# Side-chain swaps in a minibinder against ribosomal-protein-alanine N-acetyltransferase

A tryptophan set in an arginine-rich helix marks the binding site on this ribosomal-protein-alanine N-acetyltransferase from Pseudonocardiaceae.

Target sequence: MHSWSTTVRVRSLASAAARRLRPEHPGWPAVLGPELDQGRRLRLRPPRAEDAADWAAAVLADRDLLEPWWPSSEQSWAERADEARWRERGWSAARAARNGYLVPLVIEVDGSFGGEMVLDRVDRANGTAELGAWVASAFHGTSVARRSLRLMVRHAFTEVGLRRIVAPVGVGNRAARLVLARNGFHKEGVLREHMHVGGRLLDHELWSLLPGDVDWL

Starting 64-residue minibinder: MFFSSYLGYAFEKFREKNKKTVKRVVKGKVFDMDDDSDEDNPDANKLWDAFLAFAKKNYGIVAD

Predicted structure:
Amino acid sequence: MHSWSTTVRVRSLASAAARRLRPEHPGWPAVLGPELDQGRRLRLRPPRAEDAADWAAAVLADRDLLEPWWPSSEQSWAERADEARWRERGWSAARAARNGYLVPLVIEVDGSFGGEMVLDRVDRANGTAELGAWVASAFHGTSVARRSLRLMVRHAFTEVGLRRIVAPVGVGNRAARLVLARNGFHKEGVLREHMHVGGRLLDHELWSLLPGDVDWL
Amino acid sequence: MFFSSYLGYAFEKFREKNKKTVKRVVKGKVFDMDDDSDEDNPDANKLWDAFLAFAKKNYGIVAD
Repeated sequence: MHSWSTTVRVRSLASAAARRLRPEHPGWPAVLGPELDQGRRLRLRPPRAEDAADWAAAVLADRDLLEPWWPSSEQSWAERADEARWRERGWSAARAARNGYLVPLVIEVDGSFGGEMVLDRVDRANGTAELGAWVASAFHGTSVARRSLRLMVRHAFTEVGLRRIVAPVGVGNRAARLVLARNGFHKEGVLREHMHVGGRLLDHELWSLLPGDVDWL
Repeated sequence: MFFSSYLGYAFEKFREKNKKTVKRVVKGKVFDMDDDSDEDNPDANKLWDAFLAFAKKNYGIVAD
């Protein structure tokens, strides 16, 4: 396998190819799918700077569905749903992914931005990660959340090589709980006062998944 | 829906405390997940190291 020296520092196609040959971060970069689902082309792919406008519009439009579960901030929702914030997050996400801490993917539906699906806090030595995700409201009531989750879980247990995925869910987030439960996650307990989200300190349910919990891998 | 990215949240909090430096170093760049040329920039590397130290101290994220 290749040393770091094969990673070209020039902005070129060689940089992309060298990245795909760096085995110290199995499962990154990644494109999952495409998968045809009820006439929709579903793909999970790395973030692009060009996602900024669609991301900002979706986050802004979905405030009532997202903000109650989103970590609290002194910034207004509009300030957080800014194109510049997508680019700043993208800078940090790119570095985190290259260092093996993060697998950040955008949900793409028929070429349109559909949300984010992320393996976070990736601990490759222990084989664990935390799942984070949201699906744009335009795709609620479809199979997009379920299919995206299954694509990422399969990737996590195969290409990334994890043995366990966790997902903390704010108490009262019924939609998230149902998606996780319907896809084989087990509730392990309640994390008391786990995180300040939506302007208040909230208990979270800890959900987990092991490879043996599902038959669709 | 789900829990948002924990590392992304940590970076947002770091940015709130380091606005001028983040704006200066990142400069609204059009990021590219396949482009690591920013890793040759000492100021960007210092900012990243500061972020990882912040994330480890405040959120238990493994840095290295």

That tryptophan, target W91, faces the binder's first and third helices. All structures and affinity changes here come from computational assessment of predicted complexes, not from measurement. Every swap is in the binder, and each variant is built on, and compared with, the best design so far.

## 1. V22L and D35S

Swapping V22L and D35S is expected to leave affinity about the same. In helix 1, L22 keeps its contact with target E88 and also reaches W91. Loop position 35 hydrogen-bonds to target R98 through its backbone, which may be why serine can replace aspartate. Neither swap is kept.

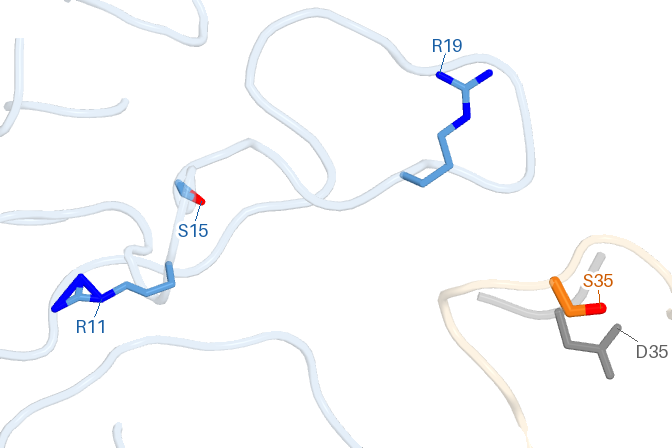
D35S near target R11, S15 and R19, with the old side chain gray, the new one orange and target residues blue. Only one of the repeated predictions is pictured each time, with dashes for its possible hydrogen bonds; the text counts only contacts that most of the models share.

## 2. F3I and D34F

Together, F3I and D34F are expected to enhance affinity. In the N-terminal loop, I3 retains the backbone hydrogen bond to target A133 and nestles against L131, G132, A167 and L180. Loop residue F34 trades a backbone bond to target S15 for contact with P29 and P46. Both add nonpolar packing, so either could be responsible, and both are carried forward.

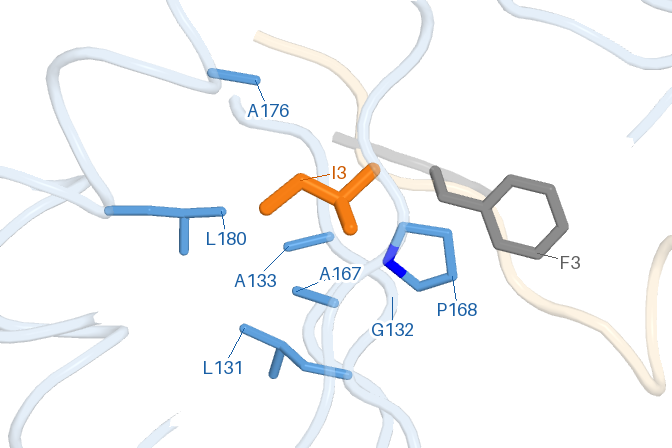
F3I among target L131, G132, A133, A167 and L180.

## 3. K13Y and R15N

The helix 1 pair K13Y and R15N is expected to reduce affinity sharply. Beforehand, K13 hydrogen-bonds to the backbone of target S72, and R15 forms a salt bridge with target E88 despite lying near R85. The variant cannot be placed reliably, so loss of these polar links is only a plausible cause. Both swaps are dropped.

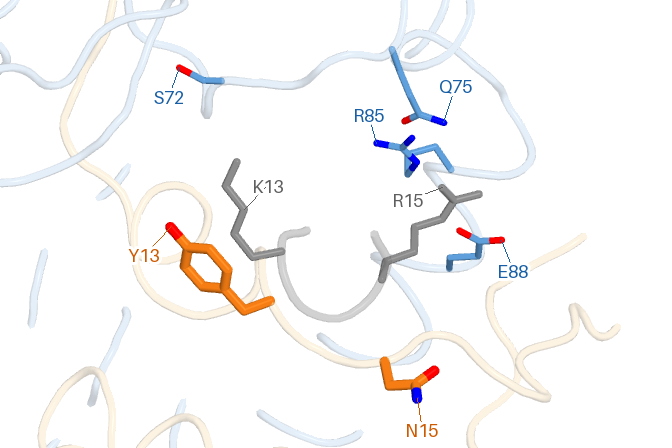
K13Y and R15N laid onto the earlier pose, near target S72, R85 and E88.

## 4. W48H and A63Y

Reduced affinity is expected from W48H with A63Y. In helix 3, W48 spreads across target W91, S92, R95, A96 and Y101, whereas the smaller histidine meets only R95. Position 63 touches target Y101 either way, which points to the lost tryptophan surface as the likelier cause. The pair is set aside.

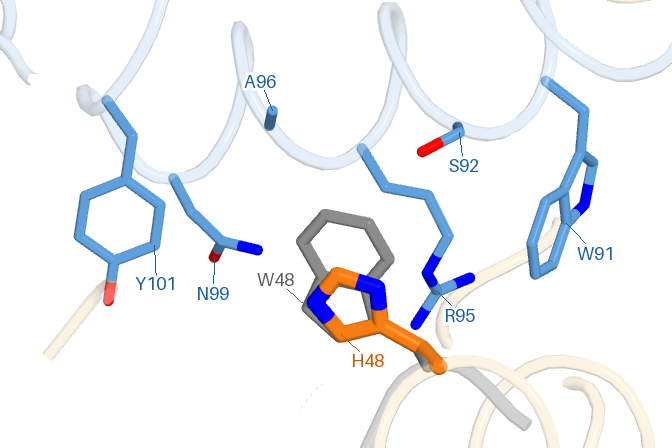
W48H beside target W91, S92, R95, A96 and Y101.

## 5. E12Q and D35N

E12Q and D35N, both acid-to-amide swaps, are expected to reduce affinity greatly. Helix 1 residue E12 forms salt bridges with target R80 and R85, which neutral glutamine cannot reproduce. Since position 35 loses its charge without evident cost in variant 1, E12Q is the stronger suspect, though there is no dependable structure to check. Neither is retained.

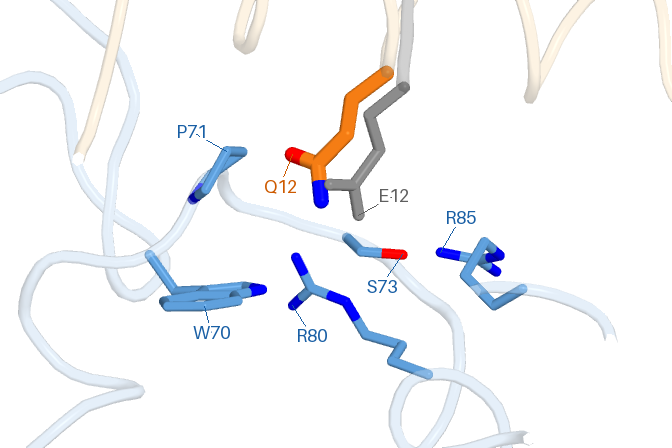
E12Q overlaid on the earlier pose, with target P71, R80 and R85.

## 6. V30M

V30M alone is expected to make little difference to affinity. Valine and methionine both rest against target A49 from this loop position, so the longer chain seems to offer little extra. Valine stays.

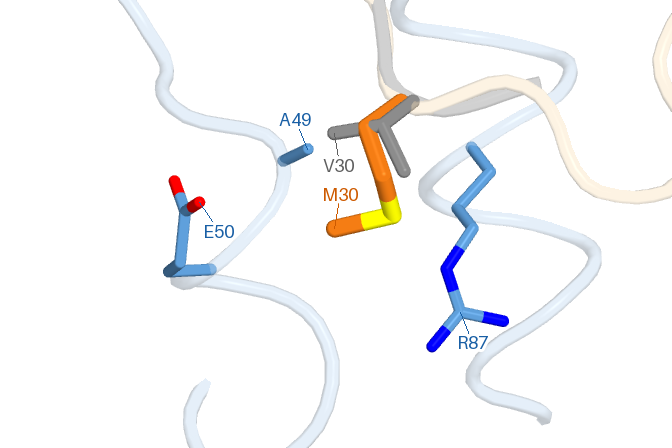
V30M near target A49, E50 and R87.

## 7. F11R

A large reduction in affinity is expected for F11R. From helix 1, F11 lies against target E88 and S92. The variant's binding mode is uncertain, but arginine probably suffers from replacing a flat nonpolar face with positive charge beside an arginine-rich helix. Phenylalanine remains.

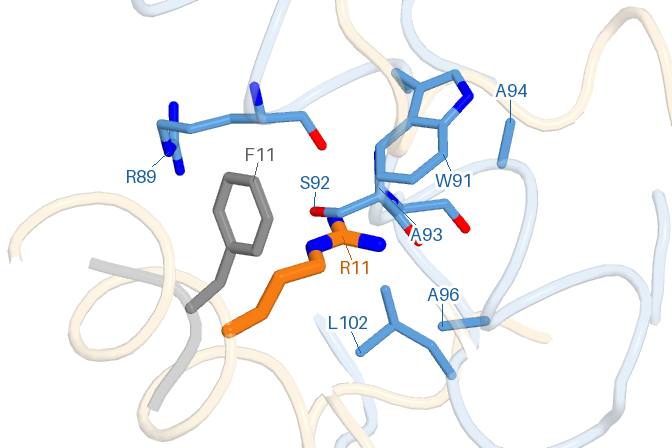
F11R laid onto the earlier pose, near target R89, W91, S92 and L102.

## 8. F2L and N45V

Combining F2L with N45V is expected to reduce affinity. L2 preserves phenylalanine's contacts with target L66, W69, W70 and W134, while V45 in helix 3 gives up a hydrogen bond to target R95. That loss may matter, as may the disappearance of binder E12's salt bridge to target R85, but neither swap is isolated. Both are discarded.

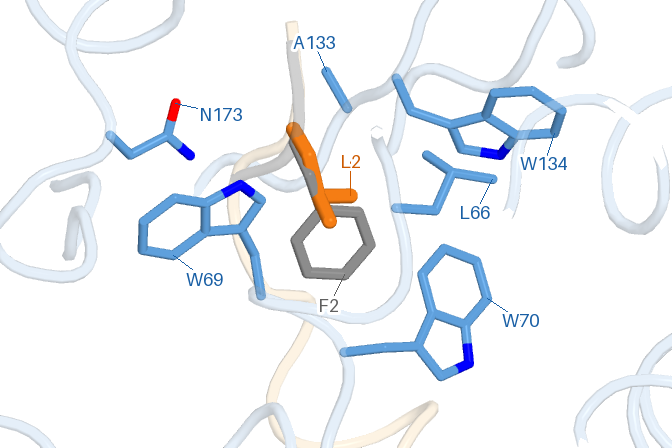
F2L among target L66, W69, W70, W134 and N173.

## 9. S5K and D32G

With the loop swaps S5K and D32G, affinity is expected to fall. K5 exchanges serine's hydrogen bond to target D120 for a salt bridge with E116 and contact with V118, but brings its charge close to target R89. Position 32 only grazes the target in either form. Repulsion, the missing bond or glycine's flexibility could each contribute, and neither swap is kept.

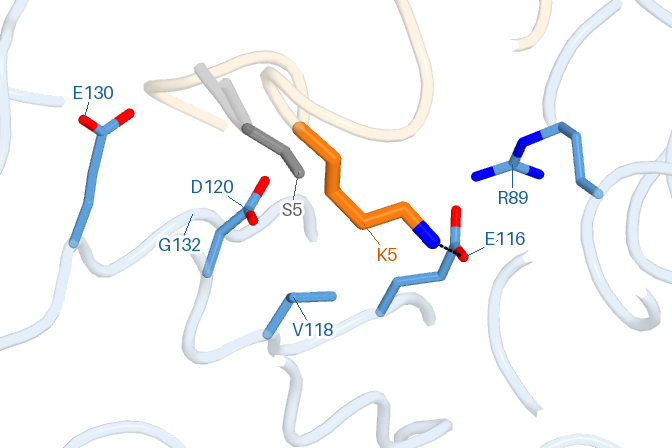
S5K with target R89, E116, V118 and D120.

## 10. K29Y

The single swap K29Y is expected to enhance affinity. Lysine in this loop merely brushes target R87 and W91, whereas tyrosine lies against G90 and W91 and makes a backbone hydrogen bond to R87. Binder V26 also gains a backbone bond to that arginine. An aromatic ring apparently suits the tryptophan's surroundings better than a flexible cation, and Y29 joins the best design so far.

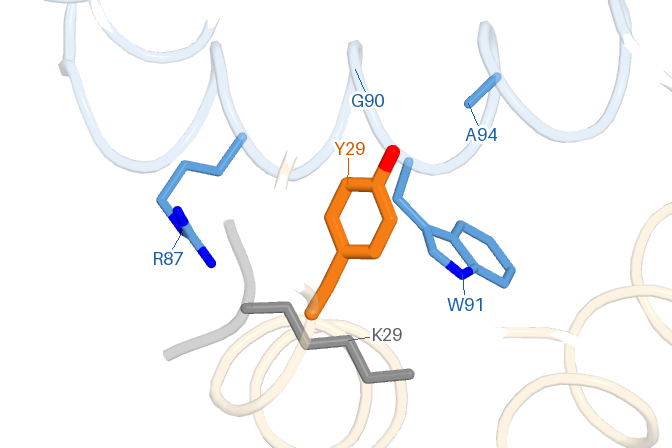
K29Y beside target R87, G90 and W91.

## 11. D40E and W48Y

D40E plus W48Y is expected to reduce affinity. Neither acid at position 40, in helix 2, makes a lasting target contact here. Y48 still meets target W91 and R95 and hydrogen-bonds to the A96 backbone, but loses packing with S92 and A96. As with histidine, a smaller ring seems an incomplete substitute for tryptophan. The pair is dropped.

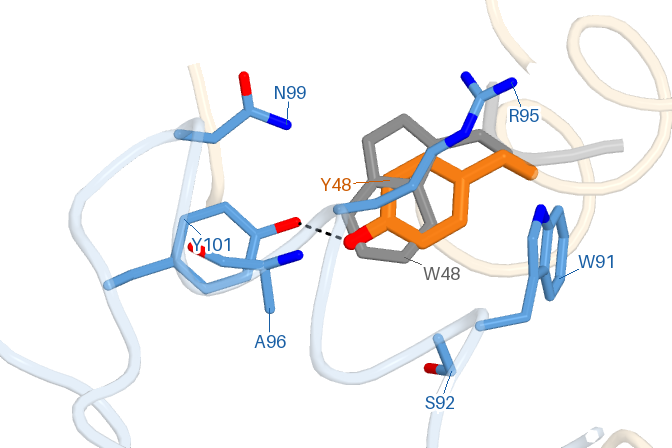
W48Y near target W91, S92, R95 and A96.

## 12. Y6T and F31L

Enhanced affinity is expected when Y6T accompanies F31L. At the start of helix 1, T6 gives up contact with target H194 and M195 but adds a side-chain hydrogen bond to E130. Loop residue L31 keeps most of phenylalanine's neighbours and gains a backbone-to-backbone bond with target A49. The new bonds may outweigh the lost packing, though their shares are unknown. Both swaps go forward.

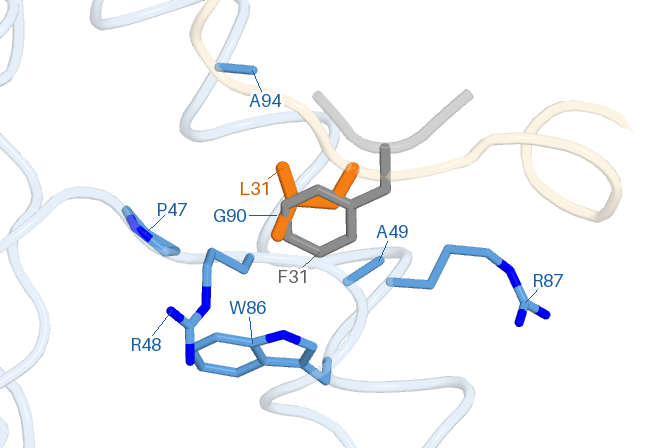
F31L among target P47, R48, A49, W86 and G90.

## 13. F2G and E12I

F2G with E12I is expected to reduce affinity severely. Glycine removes the ring that sits among target L66, W69, W70 and W134, and isoleucine removes the charge now paired with target R85 and R89. Either loss could be costly, but the model settles on no reliable arrangement. Neither swap is adopted.

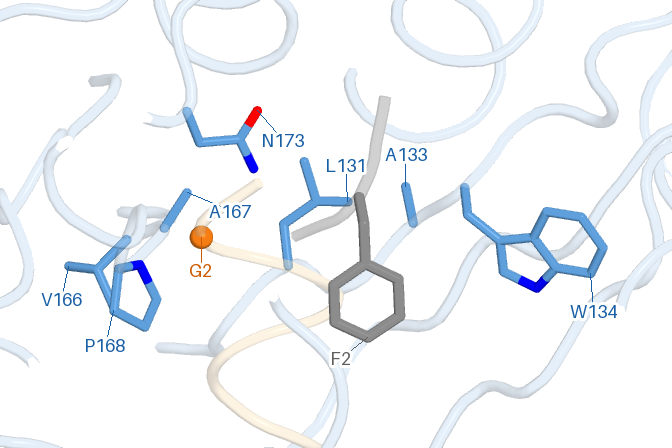
F2G overlaid on the earlier pose, near target A133, W134 and N173.

## 14. F34Y and A44M

Introducing F34Y and A44M is expected to enhance affinity. Y34 touches target P29 and P46 just as phenylalanine does. In helix 3, M44 settles against target W91, which alanine scarcely reaches. This packing may help, as may new salt bridges from binder D36 and D38 to target R19 and R98, respectively. Both swaps are kept.

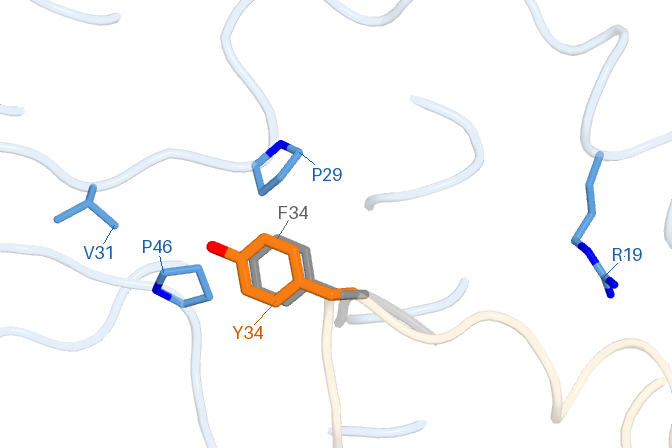
F34Y with target R19, P29, V31 and P46.

## 15. M44L and V62I

Essentially unchanged affinity is expected from M44L and V62I. L44 maintains the contact with target W91, suggesting that either sizeable aliphatic chain serves. Near the C-terminus, I62 loses only a glancing contact with target Y101. The best design so far stands.

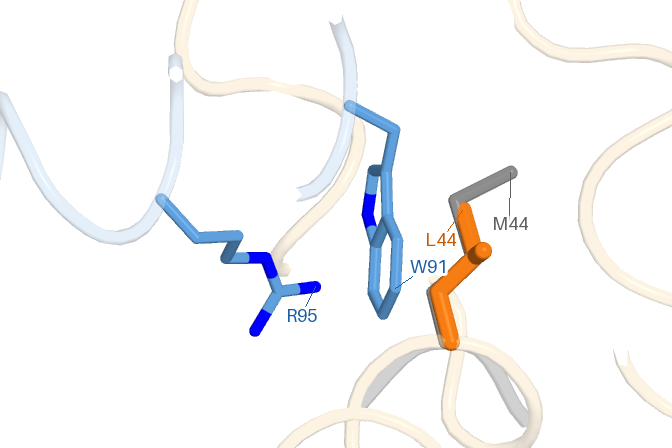
M44L beside target W91 and R95.

## 16. M33V and E39L

M33V and E39L together are expected to reduce affinity steeply. Loop residue M33 reaches among target W28, P46, P47, A93 and A94, while E39 in helix 2 forms salt bridges with target R22 and R98. Valine may be too short, and leucine has no charge to offer, but without a trustworthy structure both explanations are tentative. Neither swap goes forward.

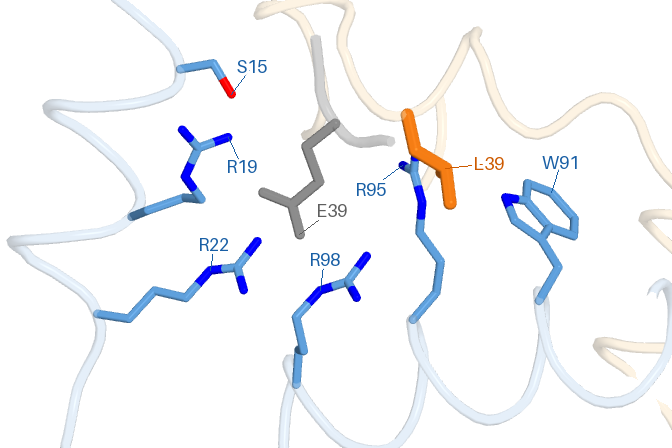
E39L laid onto the earlier pose, near target R19, R22 and R98.

## 17. V26R

On its own, V26R is expected to reduce affinity by a wide margin. In helix 1, valine fits against target R87, E88 and W91. Arginine gains a salt bridge to E88 but loses the other two, and the backbone bonds from binder K27 and L31 disappear. The ion pair seems poor compensation for the disturbed fit, and valine stays.

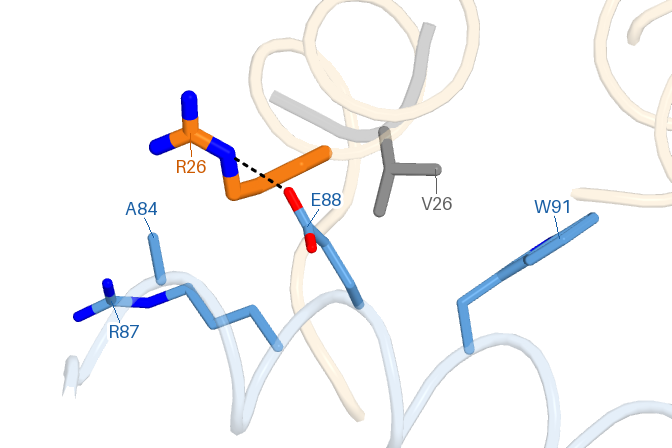
V26R with target A84, R87, E88 and W91.

## The overall best design

The best design is variant 14, which carries F3I, Y6T, K29Y, F31L, D34Y and A44M and is expected to have far higher affinity than the start.

Final sequence: MFISSTLGYAFEKFREKNKKTVKRVVKGYVLDMYDDSDEDNPDMNKLWDAFLAFAKKNYGIVAD

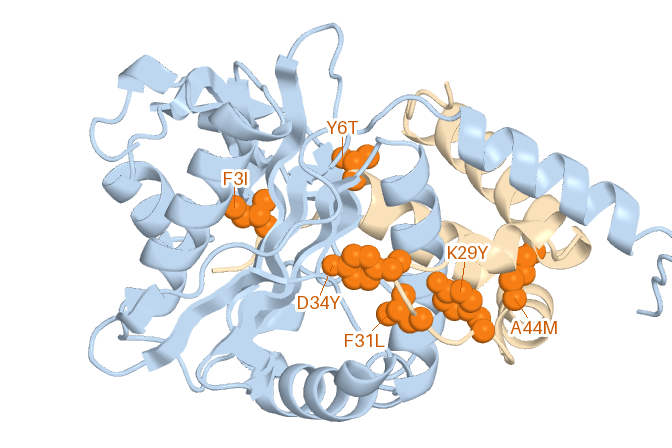
The whole final complex, with the target pale blue, the binder pale orange and side chains that differ from the start as orange spheres.

## What this target wants from a binder

The predictions favor nonpolar cover on and around target W91: phenylalanine at binder position 11, valine at 26, tyrosine at 29, methionine or leucine at 44 and tryptophan at 48. Single swaps support the first three, while the other preferences rest on paired swaps and modelled contacts.

At the binder's N-terminus, they favor hydrophobic F2 and I3, followed by small hydroxyl residues at 5 and 6 that bond to target D120 and E130. In the central loop, binder L31, M33 and Y34 cover the surface around target P29, P46 and P47. Acids at binder positions 12, 36, 38 and 39 complement the target's arginines, while binder K13, R15 and N45 supply further polar links.

The predictions disfavor arginine at 11 or 26, smaller rings at 48, and variants that strip the side chain from 2, place lysine at 5, shorten 33 or neutralize 12 or 39.